A protein surface that mixes greasy side chains with charged ones poses a double problem: a binder has to cover the hydrocarbon without stranding a charge away from water or a partner. The helical site considered here, on a bacterial HTH arsR-type domain-containing protein, is such a mixture, and a 79-residue minibinder meets it with two helices. All the structures and binding effects that follow are inferred by computation, not observed.

The target: MEEIKYEEEITDLADLFKIFGDSTRLKILYVLMKKEKNVTEITDDLNMTQSAVSHSLRILKTNKLVSARREGKAVYYSLADDHVKTIIAMGKEHIEED

The starting binder: SNSSSEDDEDLKEFLKAMLYFLMKTFKKYFTKFVELVEEVREEGGGGEEGEKKIKQLMKLAVLLYEIYQAILEALAELQ

Co-folded model of the target and the binder:
């Protein structure tokens, strides 16, 4: 069987898919695909409360799927992990095969 | 509502791509899970080596569960 490196990859993948198991987090990732946004923009796009969006953003940031940068008083979030973009590209490529 | 028909189609495309990836990944790791179960059955789960393999099975089971939950979520959003 593979070494500890293989187990770390399994754990990392499980953490990633745990993130995908929530509709709020999925929708946040979707809206950030195009450009970075602050919390107000995300809440407006998703018609959600600021509390719910901020909670999900904290989880996404802790799991390194989004990054935050401060500009003045505003905090902007963007996709930090190329995995989301790669996953979508791979899925689009294979939809036509099946 | 903040959407146009283009934005709704974009979201559905995103979810379908995600769903395809999730299903393919589930099949891959389910196969690996079954292979590891058979290995433990043939070699035994005793000792430190067996404990490592059982730990790997538990991590694979967690991974498969999370993929399954993500599949359900993506399907629910596509409705």
């Amino acid at each position: 069987m593979e070494e500890i490196k293989y187990e770390e990859e399994i754990t990392d993948l499980a953490d990633l898919f745990k993130i995908f198991g929530d509709s709020t987090r999925l929708k946040i990732l979707y809206v950030l695909m195009k450009k970075e946004k602050n919390v107000t923009e995300i809440t407006d796009d998703l018609n959600m409360t600021q509390s719910a969006v901020s909670h999900s953003l904290r989880i996404l940031k802790t799991n390194k799927l989004v990054s935050a940068r401060r500009e003045g008083k505003a905090v902007y979030y963007s996709l930090a992990d190329d995995h989301v973009k790669t996953i979508i590209a791979m899925g689009k490529e294979h939809i036509e095969e099946d | 509502s903040n959407s146009s028909s283009e934005d709704d189609e974009d979201l559905k495309e995103f979810l379908k791509a995600m769903l395809y990836f999730l299903m393919k990944t589930f099949k891959k790791y389910f196969t690996k899970f079954v292979e590891l179960v058979e290995e433990v059955r043939e070699e035994g789960g005793g000792g430190e080596e067996g404990e490592k393999k059982i730990k790997q099975l538990m991590k694979l089971a967690v991974l498969l569960y999370e993929i399954y939950q993500a599949i359900l979520e993506a399907l629910a959003e596509l409705q």

Each variant is built on the running best and compared with it. Swaps always refer to binder residues.

Q: What does L36→H/E39→W/E66→S do?

A: The variant ranks lower and has no reliable pose. Binder positions 36 and 39 had no lasting target contact, while E66 lay against target F17 and K18. Serine may be too short to cover them, though the other swaps could also be responsible.

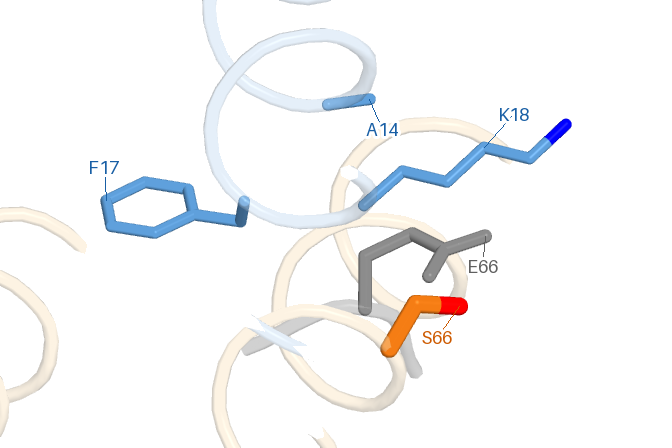
E66→S laid onto the earlier pose near target A14, F17 and K18, with the old side chain gray, the new one orange and target residues blue. Here and below, any dashes link polar atoms that lie close in one sampled model; the discussion ignores those that don't recur across predictions.

Q: How does F14→L/A17→P/E39→P fare?

A: It is expected to be a weaker binder, and its placement is uncertain. Binder F14 covered target Y30, M33 and I88, and A17 met target I88 and G91. Leucine offers less surface, and two prolines probably disrupt the first helix.

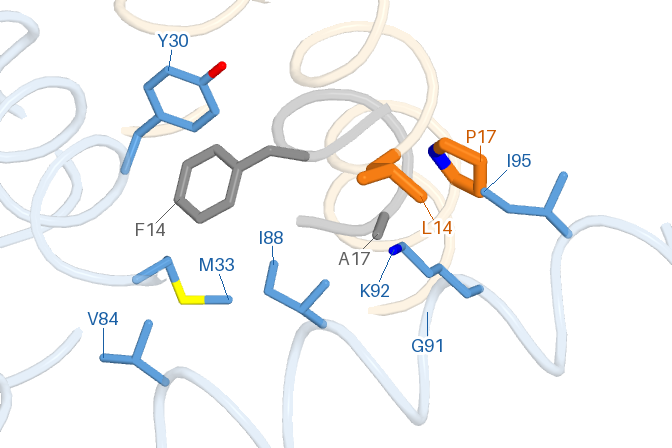
F14→L and A17→P laid onto the earlier pose near target Y30, M33, I88 and G91.

Q: What about K32→E/K55→R?

A: This pair is predicted to be advantageous and becomes the running best. Binder K32 only grazed target Y6, whereas E32 hydrogen-bonds to it. Position 55, previously unengaged, now forms a salt bridge with target E7, a natural partner for arginine. Binder Y29 and K52 also pick up target I10 and E3, respectively.

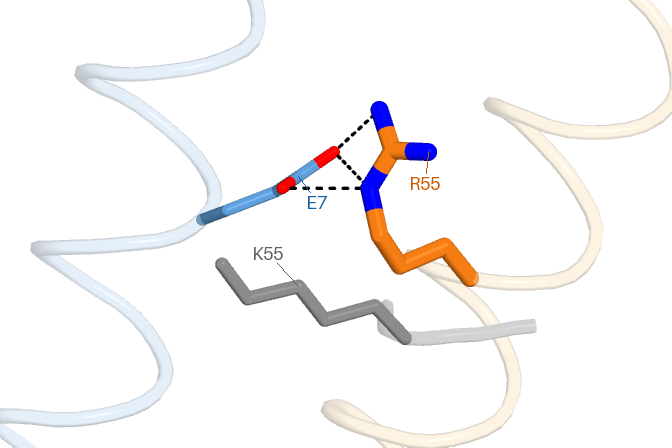
K55→R beside target E7.

Q: What happens with A17→G/L22→F?

A: The variant ranks far lower, with no trustworthy pose. In the running best, A17 touches target G91 and K92, and L22 rests on target F17. Glycine may loosen the helix, and phenylalanine may crowd the interface.

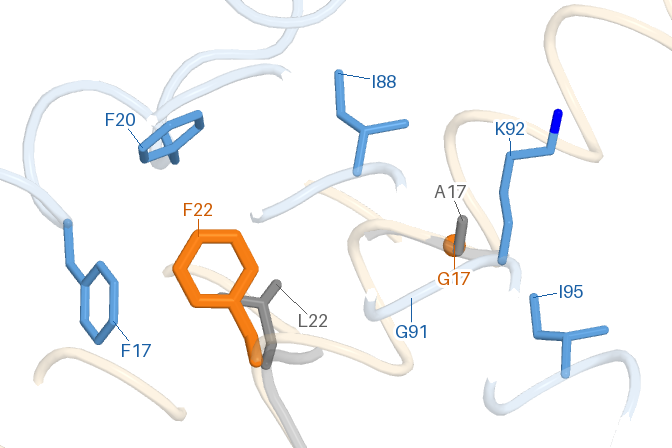
A17→G and L22→F with target F17, F20, G91 and K92.

Q: And L22→F alone?

A: It is predicted to be severely damaging, again leaving the pose unresolved. This swap therefore suffices for a large loss. The space beside target F17 seems to fit leucine but not a rigid ring.

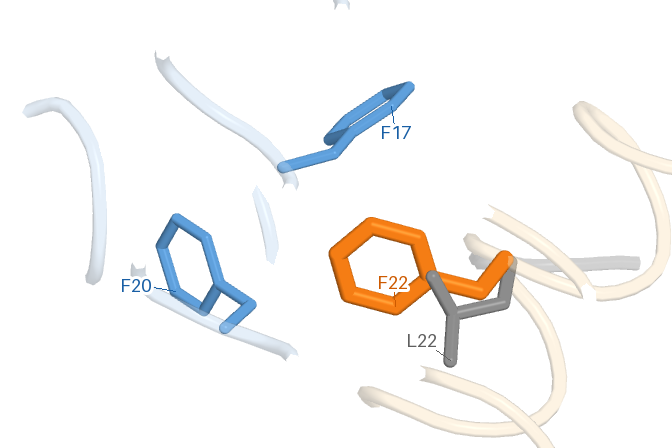
L22→F near target F17 and F20.

Q: Where does M18→L/L60→K land?

A: Binding is predicted to be much weaker, and no clear arrangement emerges. Binder M18 reached target F20, L26 and I88, while L60 covered target I10. Branched leucine may fit less well than flexible methionine, and lysine brings charge to a greasy spot.

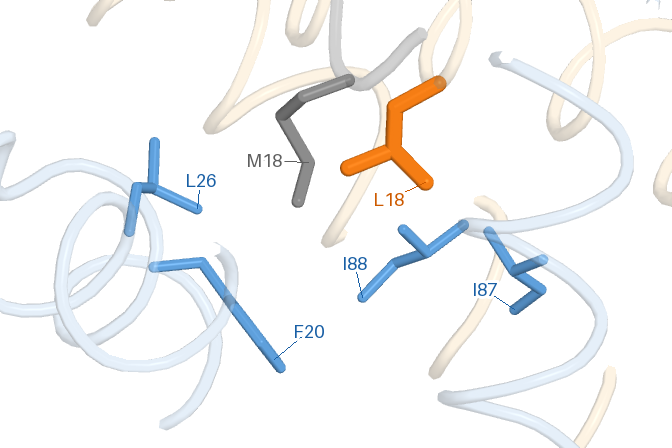
M18→L among target F20, L26, I87 and I88.

Q: What comes of L15→F/T25→I/K59→A?

A: The trio is predicted to bind more tightly and is carried forward. Binder L15 had no consistent contact, but F15 reaches target S23, L26 and K27. I25 keeps threonine's contact with target F17 using a wholly nonpolar side chain. Position 59 trades target E7 for I10. Added hydrophobic contact plausibly helps, though no swap is isolated.

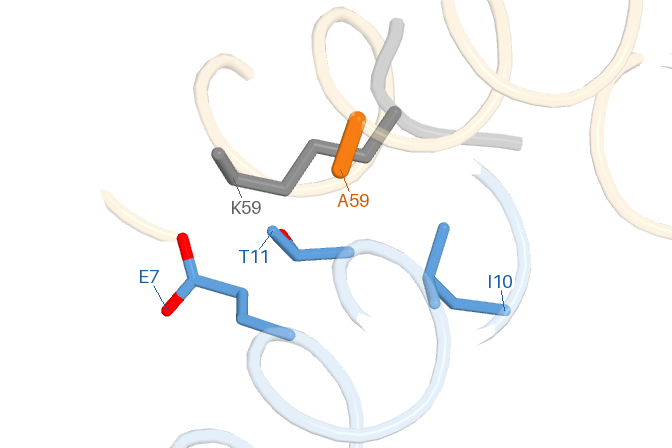
K59→A near target E7, I10 and T11.

Q: What is the effect of Y29→E?

A: This single swap ranks far lower and cannot be placed with confidence. Binder Y29 lay across target I10 and L13, so the likely cost is replacing an aromatic cover with a charge those side chains cannot satisfy.

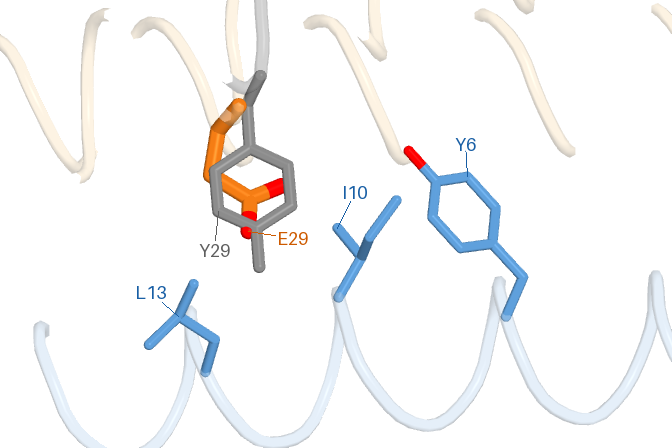
Y29→E near target Y6, I10 and L13.

Q: How about D10→E?

A: It is predicted to be tolerated, ranking about the same, and the running best stays. Binder D10 just brushed target Y30, while the longer glutamate forms a salt bridge with target K34. An exposed ion pair may gain little over contact with water.

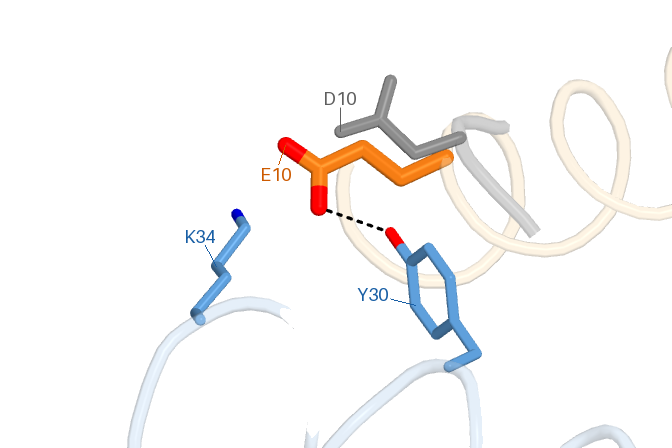
D10→E beside target Y30 and K34.

Q: What follows from L63→I/E73→D?

A: The result is expected to be a much weaker binder. I63 retains leucine's contacts with target I10, L13, A14 and F17. D73 keeps target G21 but loses D22 and the hydrogen bonds to S23. Binder Y29 also leaves target L13, and L60 leaves I10. Shorter reach at 73 or altered branching at 63 could be the cause.

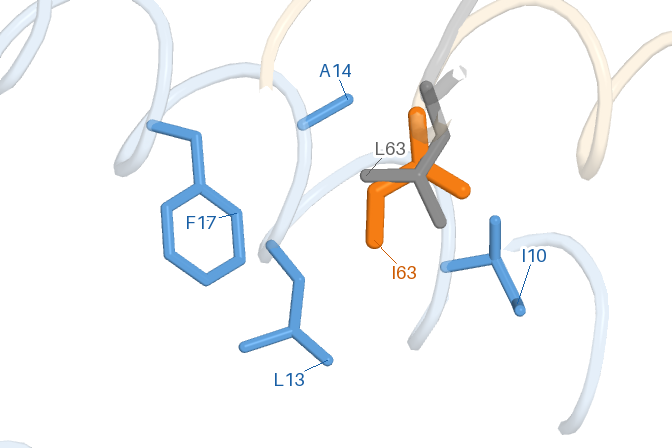
L63→I against target I10, L13, A14 and F17.

Q: How does E13→Q/E32→D/L60→F compare?

A: It ranks far lower, without a dependable pose. Binder E13 touched target I95, E32 hydrogen-bonded to target Y6, and L60 sat on target I10. Aspartate may fall short of the tyrosine, or phenylalanine may be too bulky.

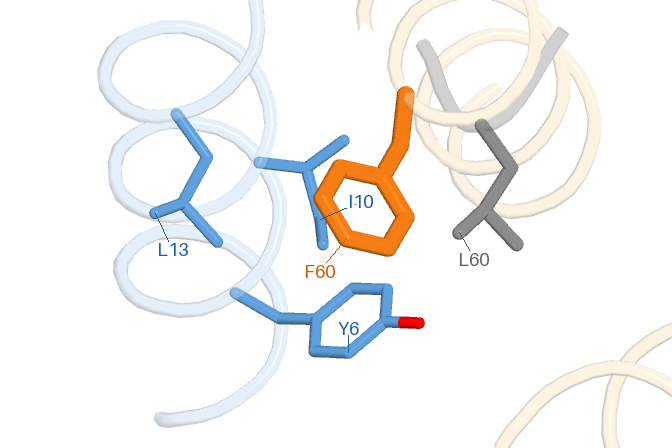
L60→F laid onto the earlier pose near target Y6, I10 and L13.

Q: What does E13→P/F14→P/A17→R bring?

A: These swaps are predicted to be highly damaging, and the binder finds no definite position. Adjacent prolines probably break the helix where E13 met target I95 and F14 met target L26 and Y30. Arginine also adds bulk where alanine faced target G91, H94 and I95.

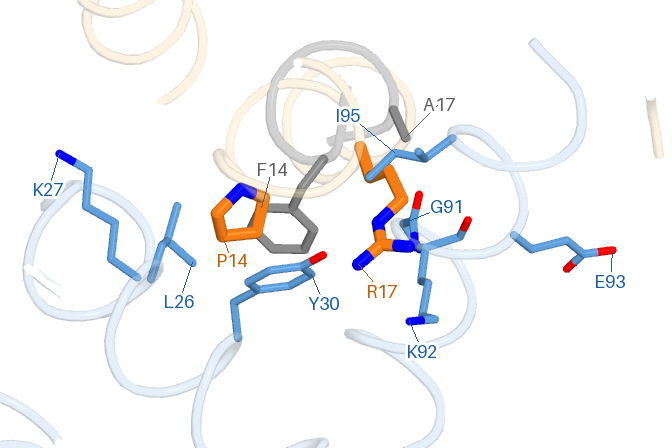
F14→P and A17→R laid onto the earlier pose near target L26, Y30, G91 and I95.

Q: What happens with D7→W/A17→T?

A: The ranking is essentially unchanged, and neither swap is kept. Binder D7 skimmed target K34, whereas W7 spreads over target Y30, V31, D45 and L46. T17 keeps target G91 and I95 and exchanges H94 for K92. The contacts do not explain why the extra coverage brings no net gain.

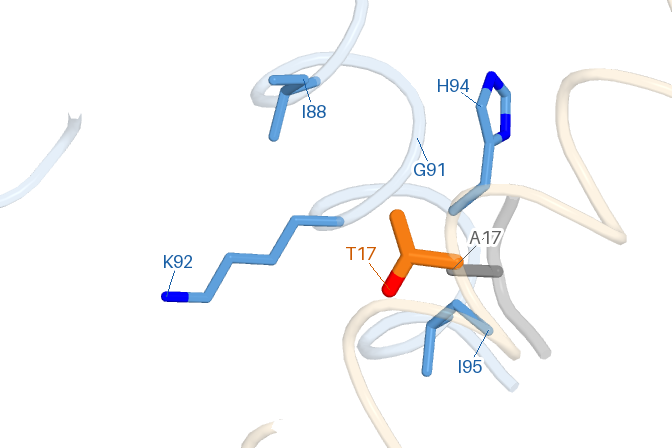
A17→T near target G91, K92, H94 and I95.

Q: And L11→I/F15→V?

A: This variant is predicted to bind more weakly. Binder L11 lay against target K27 and Y30, but I11 hardly reaches Y30. V15 loses the ring's contacts with target S23, L26 and K27. Binder A70 also leaves target F20, and E77 leaves S23. Side chains that branch near the backbone apparently cannot span this gap.

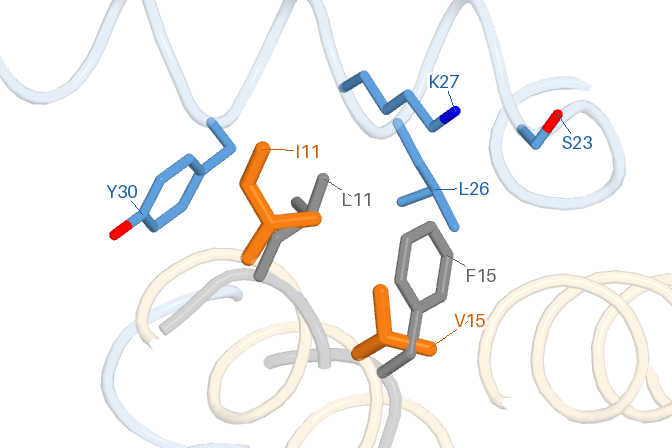
L11→I and F15→V near target S23, L26, K27 and Y30.

Q: What does S3→L/D10→E do?

A: It ranks higher and becomes the running best. L3, in a previously unengaged binder loop, lightly touches target D45. E10 now packs against target Y30, hydrogen-bonds to it and pairs with target K34, while binder E73 loses some contact with target S23. Since D10→E alone was neutral, S3→L seems to contribute, alone or jointly, though its faint contact does not explain how.

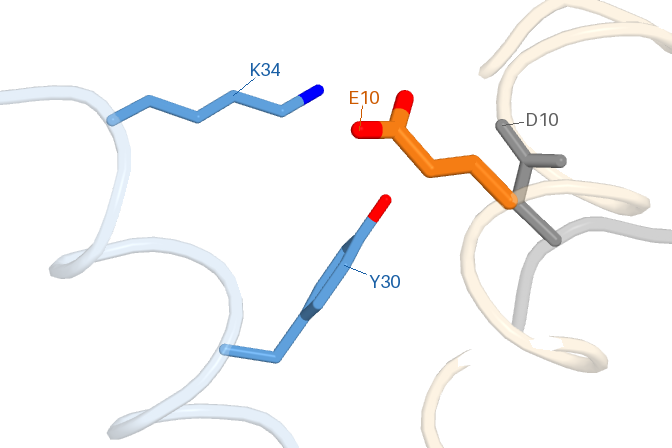
D10→E with target Y30 and K34.

Q: How does A17→S/E32→L fare?

A: The pair is expected to be a weaker binder. Position 17 shifts from target I88 to G91 and K92. L32 touches target I4 but gives up the hydrogen bond to Y6. Binder Y29 loses target I10, although E73 regains its contacts with S23. The missing bond to Y6 is a plausible cause, but serine may share the blame.

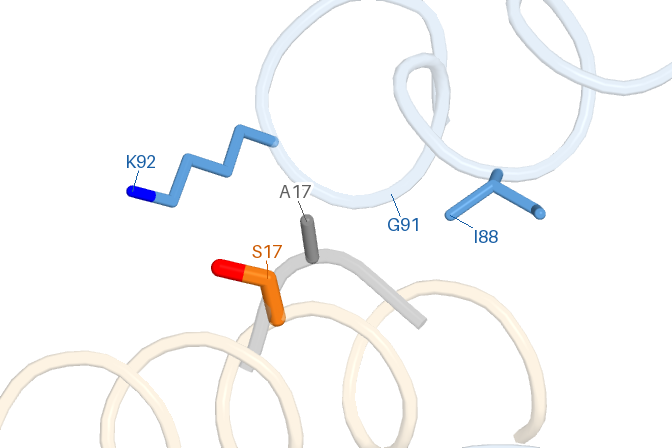
A17→S near target I88, G91 and K92.

Q: What about E73→V?

A: Valine is predicted to be advantageous and is kept. Binder E73 touched target G21 and D22 and hydrogen-bonded to the backbone of S23. V73 packs against all three without that bond, and binder E77 loses its packing on S23. Removing a negative charge beside target D22 may outweigh these losses, which would fit the aspartate variant's poor showing.

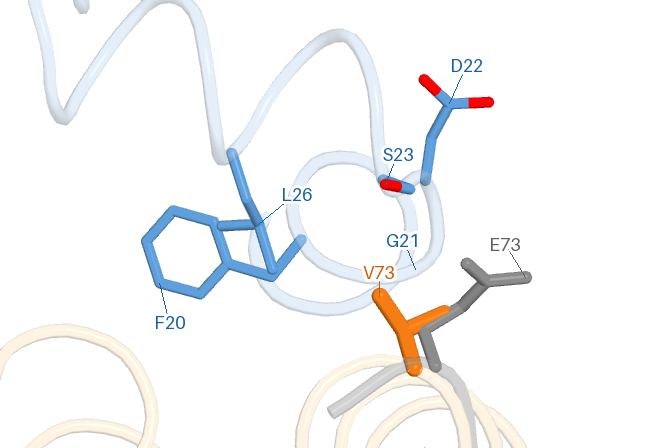
E73→V beside target G21, D22 and S23.

That variant is the overall best, carrying S3→L/D10→E/L15→F/T25→I/K32→E/K55→R/K59→A/E73→V. It ranks far higher than the start and has a confidently predicted interface.

Its sequence: SNLSSEDDEELKEFFKAMLYFLMKIFKKYFTEFVELVEEVREEGGGGEEGEKKIRQLMALAVLLYEIYQAILVALAELQ

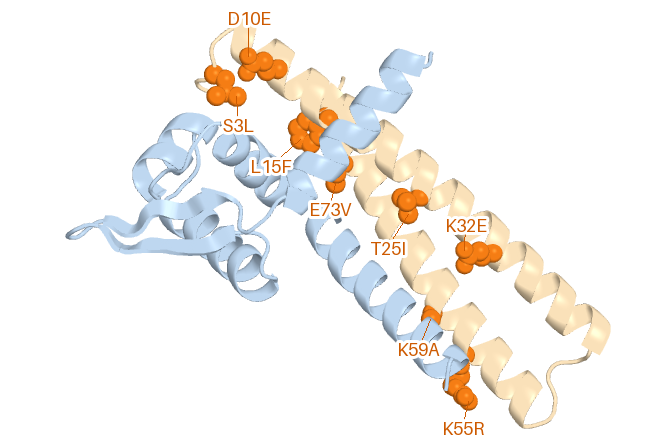
The final complex, with the target pale blue, the binder pale orange and side chains that differ from the start as orange spheres.

For this target, the predictions favor a closely fitted hydrophobic center. Binder F21, L22, I25, L63 and I67 surround target F17, while Y29, A59 and L60 cover target I10. Binder F14 and M18 meet target I88, and L11 and F15 reach target Y30 and L26, respectively. Position 17 appears to suit a small residue facing target G91, and position 73 favors nonpolar valine over glutamate beside target D22.

Around the rim, the favored design pairs binder E32 with target Y6, R55 with target E7, and E10 with target K34, although lengthening position 10 alone brings no predicted gain.

The clearest things to avoid are phenylalanine at binder position 22 and glutamate at 29. Evidence from combined swaps also argues against prolines in the first helix, lysine or phenylalanine at 60, and shorter reach at 11 and 15.